The binder covered a stretch of β-strands and their adjoining loops on a lipocalin family protein from Longimicrobium sp., a surface mixing nonpolar patches with acidic side chains. The effects on binding described here, like the structures, were computed and would need confirming by experiment.

Target: MLRGRFLIAMLIALAATLAGCGDPAGSDGITGEYTLRTVNGTAVPATLDPMTSIQAGSLELRRGGRFSFTIESSVPGSGPIPDRRVTTEEGTYTSSGSTISLFYEDVDANAVPVTGVVSGNTLTLAMPFGGAWVFVR

Starting minibinder: QKKKKSKLTLKVKLKSGKEYILEYDRKTNTITSTPAEDYSPEDIEKVEVDDDVPSHLIFYFWRYVMKQLQ

This is the structural model for those sequences.
């Protein structure tokens, strides 16, 4: 019997099913699921130290101006082994030309948005304290 | 579903036993520490993060603690 624990961790396979780009928003063509490739130029998995890394990530832009942002990370825990966490945040986005702005749903409407640039299939976010995060669809 | 907050906290515990509370304000994208940081990364025993903190923000906390953003 084959061990399936890595198959469970392959929930990123959901991202592959969305990579078909059959869902363009209003002809501007930026909708879809973008997969995280680099953090500050470091390929994912991007490790800061033995206890902290970004393991995977995705950003889905939907028609109607909503987004989902999912990150799998390894973070300091209560014991000697780092915890694995998968979190999803949602909200709305706006776009103007190649620029996008993300507004997290659970943050005050007056908050500073997370901004980024879309160029072809590449989406780059200017993350607070985190620098450039590059996603590809 | 736990209510999400615009202010998030992380606790740094040093090997000496001294503790620091870091607060990230998502509204302003600022981090503050109480008391002000006066230690080196090698002094850190552990870091504690609330379960409801989004994982990419834990990454920001950790970068700030390790002084990579300075």
């Amino acid at each position: 019997m084959l061990r399936g624990r890595f198959l469970i961790a392959m929930l990123i396979a959901l991202a592959a099913t969305l990579a078909g780009c059959g869902d363009p928003a209003g002809s501007d063509g930026i909708t879809g699921e973008y997969t995280l490739r680099t953090v500050n130029g470091t390929a994912v998995p991007a490790t800061l130290d033995p206890m902290t890394s970004i393991q995977a990530g995705s950003l889905e832009l939907r028609r109607g101006g909503r987004f989902s942002f999912t990150i799998e990370s390894s973070v300091p825990g209560s014991g000697p082994i780092p915890d694995r966490r998968v979190t999803t945040e949602e909200g709305t986005y706006t776009s103007s030309g190649s620029t996008i702005s993300l507004f997290y749903e659970d943050v005050d409407a007056n908050a500073v948005p997370v901004t980024g640039v879309v160029s072809g299939n590449t989406l780059t976010l200017a993350m607070p304290f985190g620098g450039a995060w590059v996603f590809v669809r | 579903q736990k209510k999400k907050k615009s202010k998030l906290t992380l606790k740094v515990k040093l090997k000496s036993g001294k503790e620091y509370i870091l607060e990230y304000d998502r509204k302003t994208n600022t981090i503050t520490s109480t008391p002000a940081e006066d230690y080196s990364p090698e002094d850190i025993e552990k870091v504690e993060v609330d379960d409801d903190v989004p994982s990419h923000l834990i990454f920001y906390f950790w970068r700030y603690v390790m002084k990579q953003l300075q």

The binder's helix lay against the target, with His56 near the target's Phe69, Ile71 and Glu89, and Phe59 among its Val39, Leu48, Ile54 and Trp133. Binder loops reached the acidic region around target Asp106 and Asp108. Each round edited the working design, the best binder so far, and was compared with it.

## Round 1: positions 53, 55 and 62

Changing valine 53 to proline, serine 55 to leucine and tryptophan 62 to glutamine left predicted binding about the same. Ser55 had hydrogen-bonded to the target's Ser73 and Thr87, and Trp62 had rested against its Leu48, Asp49 and Thr52. The variant could not be placed reliably, so its contacts were unknown and the tie said little. The starting design stayed.

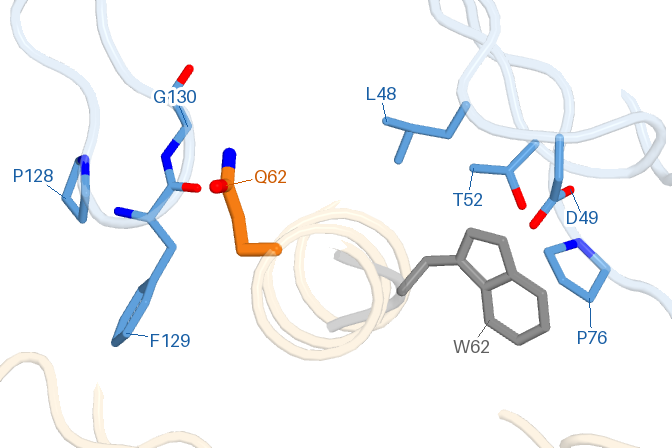
Tryptophan 62 to glutamine near target Leu48, Asp49 and Thr52, with the variant laid onto the earlier pose (old side chain gray, new orange, target blue). Throughout, dashed lines are the polar contacts of just the one model drawn; the text goes by what most predictions agree on, which may be fewer bonds.

## Round 2: position 68

Glutamine 68 to leucine made no appreciable difference to expected affinity. This late helix position, previously without a lasting contact, now touched the target's Leu48. Pairing nonpolar side chains can help, but evidently added little here, and the edit was dropped.

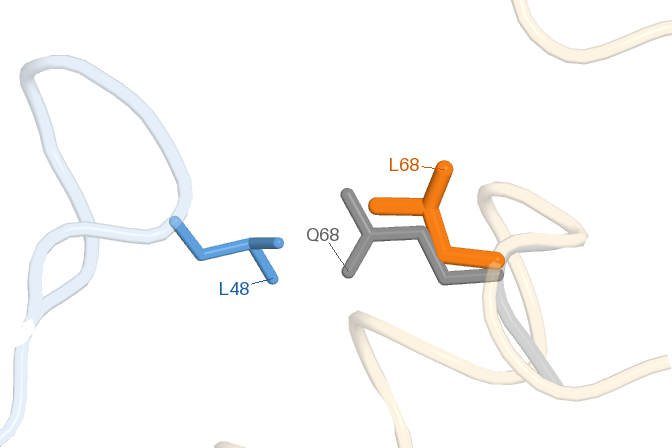
Glutamine 68 to leucine beside target Leu48.

## Round 3: positions 51 and 59

With aspartate 51 to glutamine and phenylalanine 59 to leucine, the design came out level in the prediction. Loop position 51 lost a faint contact with target Arg85. Leu59 kept the target's Ile54 but traded its Val39, Leu48 and Trp133 for Thr52 and Val75, perhaps compensating for the missing ring. Neither edit was kept.

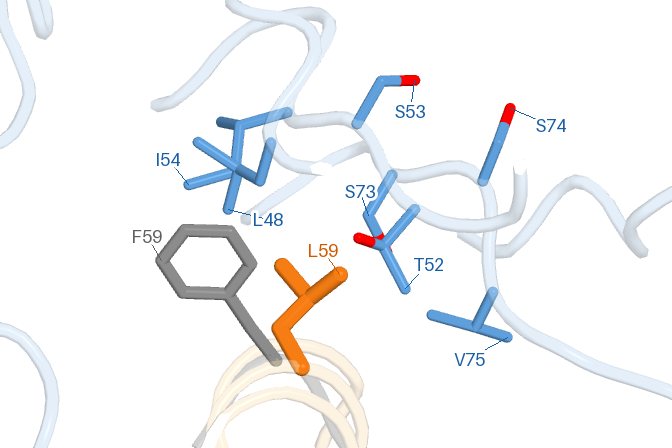
Phenylalanine 59 to leucine among target Leu48, Thr52, Ile54 and Val75.

## Round 4: positions 27, 51 and 60

Lysine 27 to serine, aspartate 51 to glycine and tyrosine 60 to asparagine were together predicted to strengthen binding. In the helix, Tyr60 had leaned on the target's Met127, Pro128 and Phe129; the smaller Asn60 settled against its Phe129, Gly130 and Trp133. Loop position 27 gave up a salt bridge to target Asp108, and Gly51 made no lasting contact. A better fit at 60 was plausible but unproven. All three edits entered the working design.

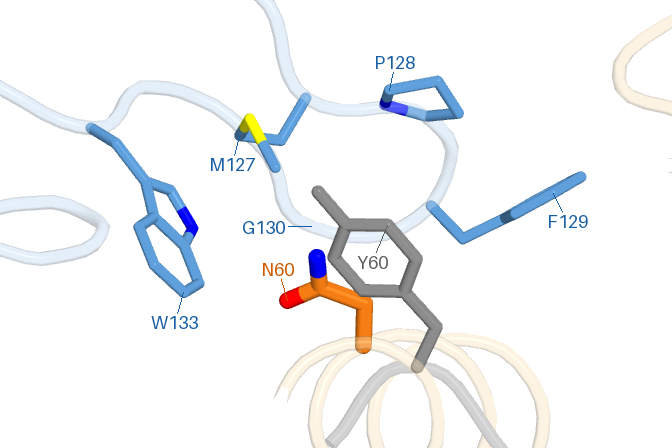
Tyrosine 60 to asparagine by target Met127, Pro128, Phe129, Gly130 and Trp133.

## Round 5: positions 26, 29 and 59

Arginine 26 to leucine, asparagine 29 to tyrosine and phenylalanine 59 to tryptophan were expected to reduce affinity sharply. No trustworthy pose emerged, leaving the cause uncertain. Leucine could not preserve Arg26's salt bridge to target Glu89, and the larger rings may have crowded the target's Pro128 or the pocket around its Ile54. The set was discarded.

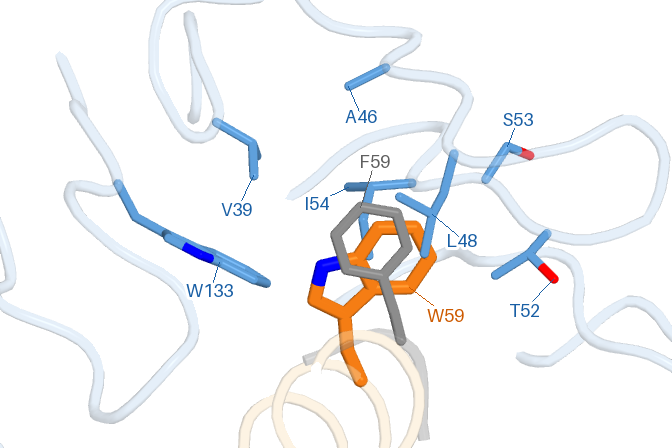
Phenylalanine 59 to tryptophan amid target Val39, Leu48, Ile54 and Trp133.

## Round 6: positions 5 and 6

Lysine 5 to arginine with serine 6 to asparagine came out ahead in the prediction. In the binder's N-terminal loop, position 5 went from grazing target Asp106 to forming a backbone hydrogen bond with it. Asn6 kept serine's bond to the backbone of target Asp108 and added one to its side chain. Such hydrogen-bond donors probably suited this acidic stretch, and both edits were carried forward.

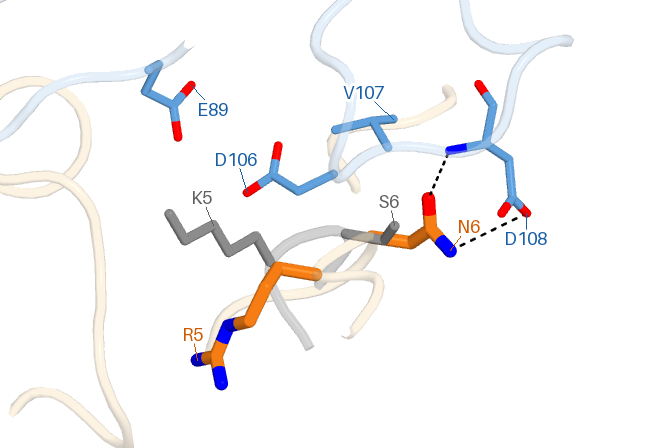
Lysine 5 to arginine and serine 6 to asparagine beside target Asp106, Val107 and Asp108.

## Round 7: position 58

A single edit, isoleucine 58 to phenylalanine, was expected to enhance affinity. From the helix, isoleucine had reached only the target's Val75, whereas the ring also met its Thr52 and Pro76. The broader face likely buried more nonpolar surface. Nearby, binder Asn60 gained a hydrogen bond to target Asn40. Phe58 joined the working design.

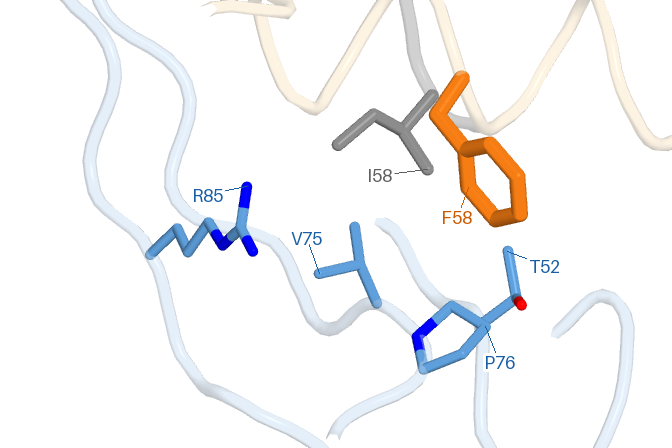
Isoleucine 58 to phenylalanine against target Thr52, Val75 and Pro76.

## Round 8: positions 26 and 59

The prediction put arginine 26 to glutamate with phenylalanine 59 to histidine far behind. Glu26 lost the salt bridges to the target's Glu89 and Asp106 and brought like charge toward them. The smaller, more polar His59 held only target Thr52 and Ile54, releasing Val39, Ala46, Leu48 and Ser53. Either change could have been costly, and neither was retained.

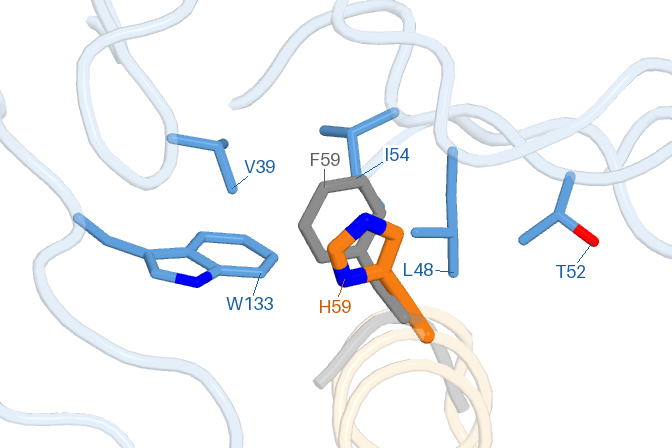
Phenylalanine 59 to histidine near target Leu48, Thr52 and Ile54, with the old binder laid onto the new pose.

## Round 9: positions 50, 63 and 68

Binding was predicted to strengthen with aspartate 50 to leucine, arginine 63 to glutamate and glutamine 68 to lysine. On the helix, Glu63 stayed against target Leu48 and turned arginine's simple contact with target Asn40 into a hydrogen bond, a natural pairing of carboxylate and amide. Positions 50 and 68 had no persistent contact before or after, though the binder's fourth strand gained contacts with target Val75, Gly77 and Ser78. Credit could not be divided, and all three edits were adopted.

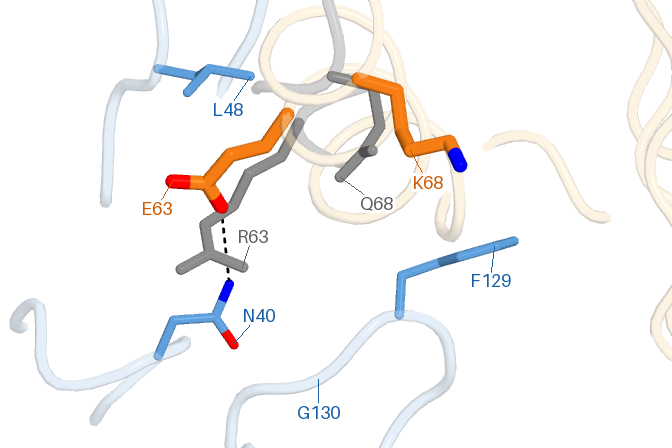
Arginine 63 to glutamate and glutamine 68 to lysine, with target Asn40 and Leu48.

## Round 10: positions 55 and 56

Serine 55 to leucine and histidine 56 to lysine were predicted to weaken binding greatly. At the start of the helix, Leu55 exchanged a hydrogen bond to target Arg85 for looser chemistry, simply resting against it, Val75 and Thr87. Lys56 replaced histidine's hydrogen bonds to target Thr87 and Glu89 with a salt bridge to Glu89, but also lay against the target's Phe69, Ile71 and Trp133, possibly unwelcoming company for a charge. The working design stood.

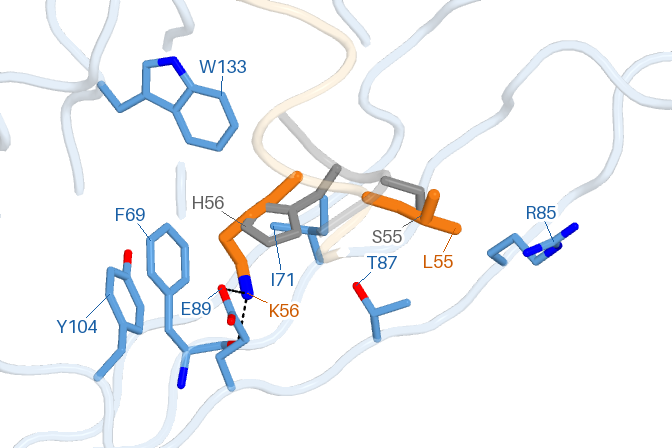
Serine 55 to leucine and histidine 56 to lysine among target Phe69, Ile71, Arg85 and Glu89.

## Round 11: positions 4, 5 and 64

Expected affinity fell steeply with lysine 4 to histidine, arginine 5 to asparagine and tyrosine 64 to valine. His4 lost the hydrogen bond to the backbone of target Glu105, and Asn5 lost the salt bridge and backbone bond to target Asp106. On the helix, Val64 still touched target Phe129. Stripping positive charge from beside an acidic loop was a likely cause, though the smaller valine may have contributed. The edits were set aside.

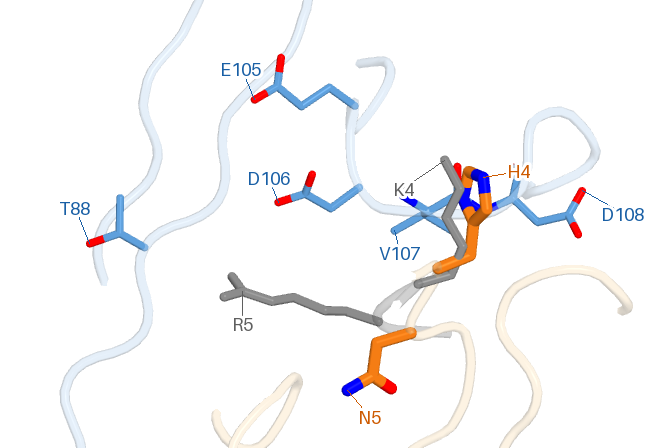
Lysine 4 to histidine and arginine 5 to asparagine by target Glu105, Asp106 and Val107.

## Round 12: positions 48 and 55

Glutamate 48 to glutamine with serine 55 to alanine came out behind in the prediction. On the binder's fourth strand, Gln48 kept the contacts with target Gly77 and Ser78. Ala55 could not hydrogen-bond to target Arg85, and binder Asp52 also lost its salt bridge to that residue. A loosened hold on Arg85 may have mattered, and the pair was dropped.

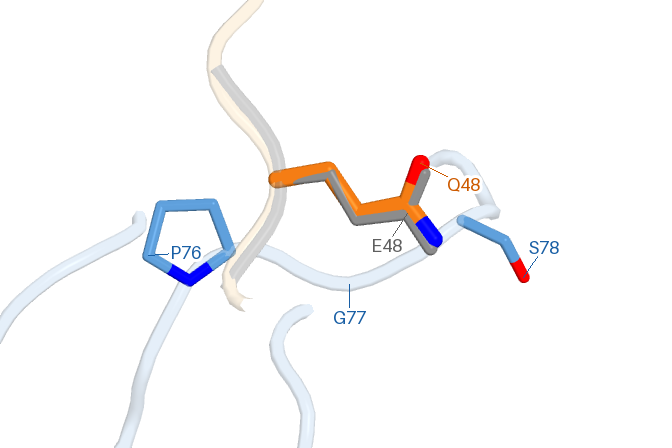
Glutamate 48 to glutamine alongside target Pro76, Gly77 and Ser78.

## Round 13: positions 27 and 48

Serine 27 to phenylalanine and glutamate 48 to asparagine were expected to reduce affinity. Phe27 added target Ala111 to the existing contact with Asp108. The shorter Asn48 hydrogen-bonded to the backbone of target Gly77 but left Ser78, while binder Val49 lost its backbone bond to target Pro76. The new contacts apparently did not repay the losses, so neither edit stayed.

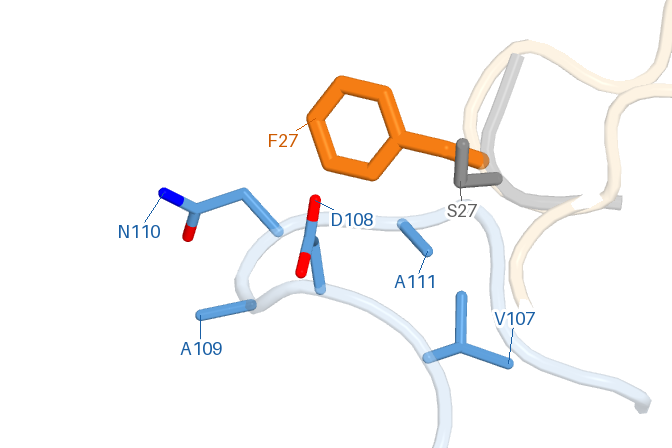
Serine 27 to phenylalanine near target Asp108 and Ala111.

## Round 14: position 60

On its own, asparagine 60 to arginine was predicted to weaken binding severely. Asn60 had hydrogen-bonded to target Asn40 and the backbone of target Pro128 and Gly130. Arginine kept only the Pro128 bond and extended toward the target's Met127. The site seemed to suit a short amide better than a long, charged chain, and Asn60 remained.

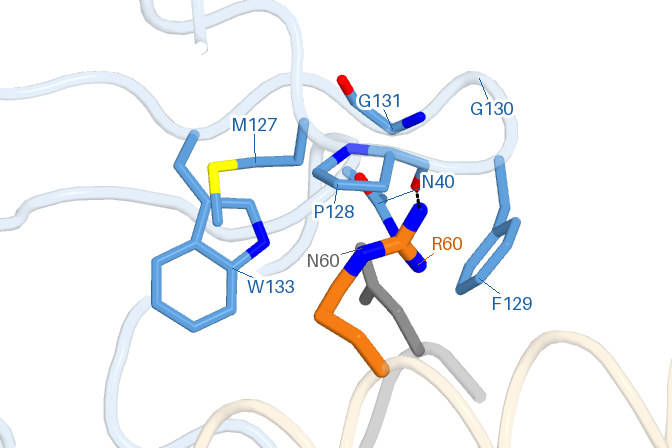
Asparagine 60 to arginine among target Asn40, Met127, Pro128, Phe129 and Gly130.

## Round 15: positions 6, 27 and 60

Asparagine 6 to lysine, serine 27 to glycine and asparagine 60 to tyrosine came out far behind in the prediction. Lys6 swapped its hydrogen bonds to target Asp108 for a salt bridge, and Gly27 only brushed that loop. Tyr60 returned to the target's Met127, Pro128 and Phe129 without asparagine's hydrogen bonds. This agreed with rounds 4 and 14 without isolating the cause, and the working design was unchanged.

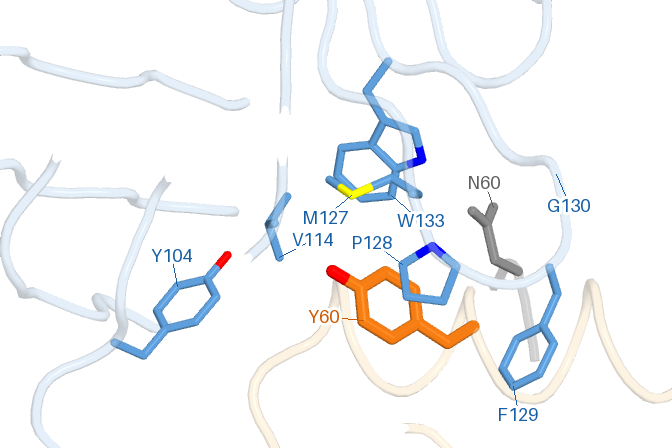
Asparagine 60 to tyrosine against target Met127, Pro128 and Phe129.

## Round 16: positions 53 and 59

Valine 53 to proline with phenylalanine 59 to tyrosine was expected to enhance affinity. Pro53 withdrew from target Thr87 and Glu89, while Tyr59 kept the same neighbors as phenylalanine. Binder Arg5 gained a salt bridge to target Glu89, but binder Asp52 lost its bridge to target Arg85. The contacts did not clearly explain the gain; proline may have stiffened the loop before the helix. Both edits were kept.

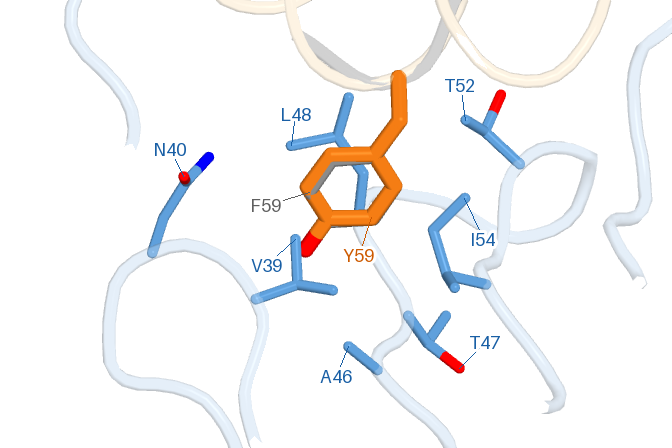
Phenylalanine 59 to tyrosine among target Val39, Ala46, Leu48, Thr52 and Ile54.

## What this target wants

The round 16 design was the best overall, with a confidently modelled interface and predicted binding far stronger than at the start.

Final minibinder: QKKKRNKLTLKVKLKSGKEYILEYDRSTNTITSTPAEDYSPEDIEKVEVLGDPPSHLFYNFWEYVMKKLQ

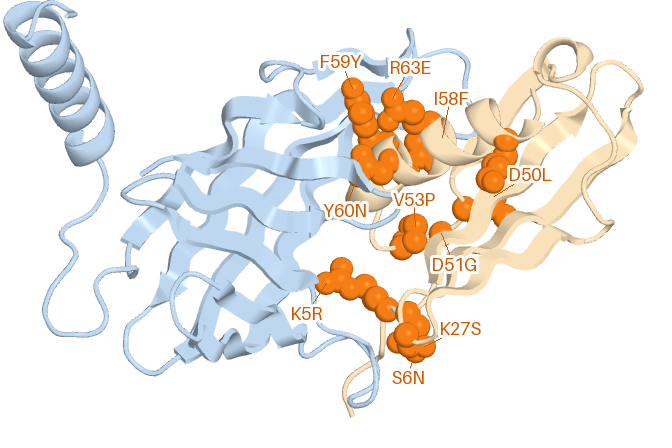
The final complex, with the target pale blue, the binder pale orange and side chains that differ from the start as orange spheres.

On the binder's helix, the predictions favored phenylalanine at 58 against target Val75 and Pro76, and a short hydrogen-bonding amide at 60 between target Asn40 and the Pro128 loop. These were the preferences supported by single edits. Position 59 suited tyrosine or phenylalanine against target Val39, Leu48 and Ile54, and tolerated leucine. Ser55, His56 and Glu63 supplied polar partners near target Arg85, Glu89 and Asn40, respectively.

Outside the helix, the predictions favored positive side chains at binder positions 4, 5 and 26, facing target Glu89, Glu105 and Asp106. They also favored Asn6 beside target Asp108, and Glu48 on the strand running along the target's Gly77 loop.

Bulky side chains at 60 were the clearest thing to avoid. Combined edits also cautioned against removing those positive charges, lysine at 56, and histidine or tryptophan at 59. A new salt bridge or nonpolar contact did not by itself secure stronger predicted binding, particularly when existing hydrogen bonds were lost.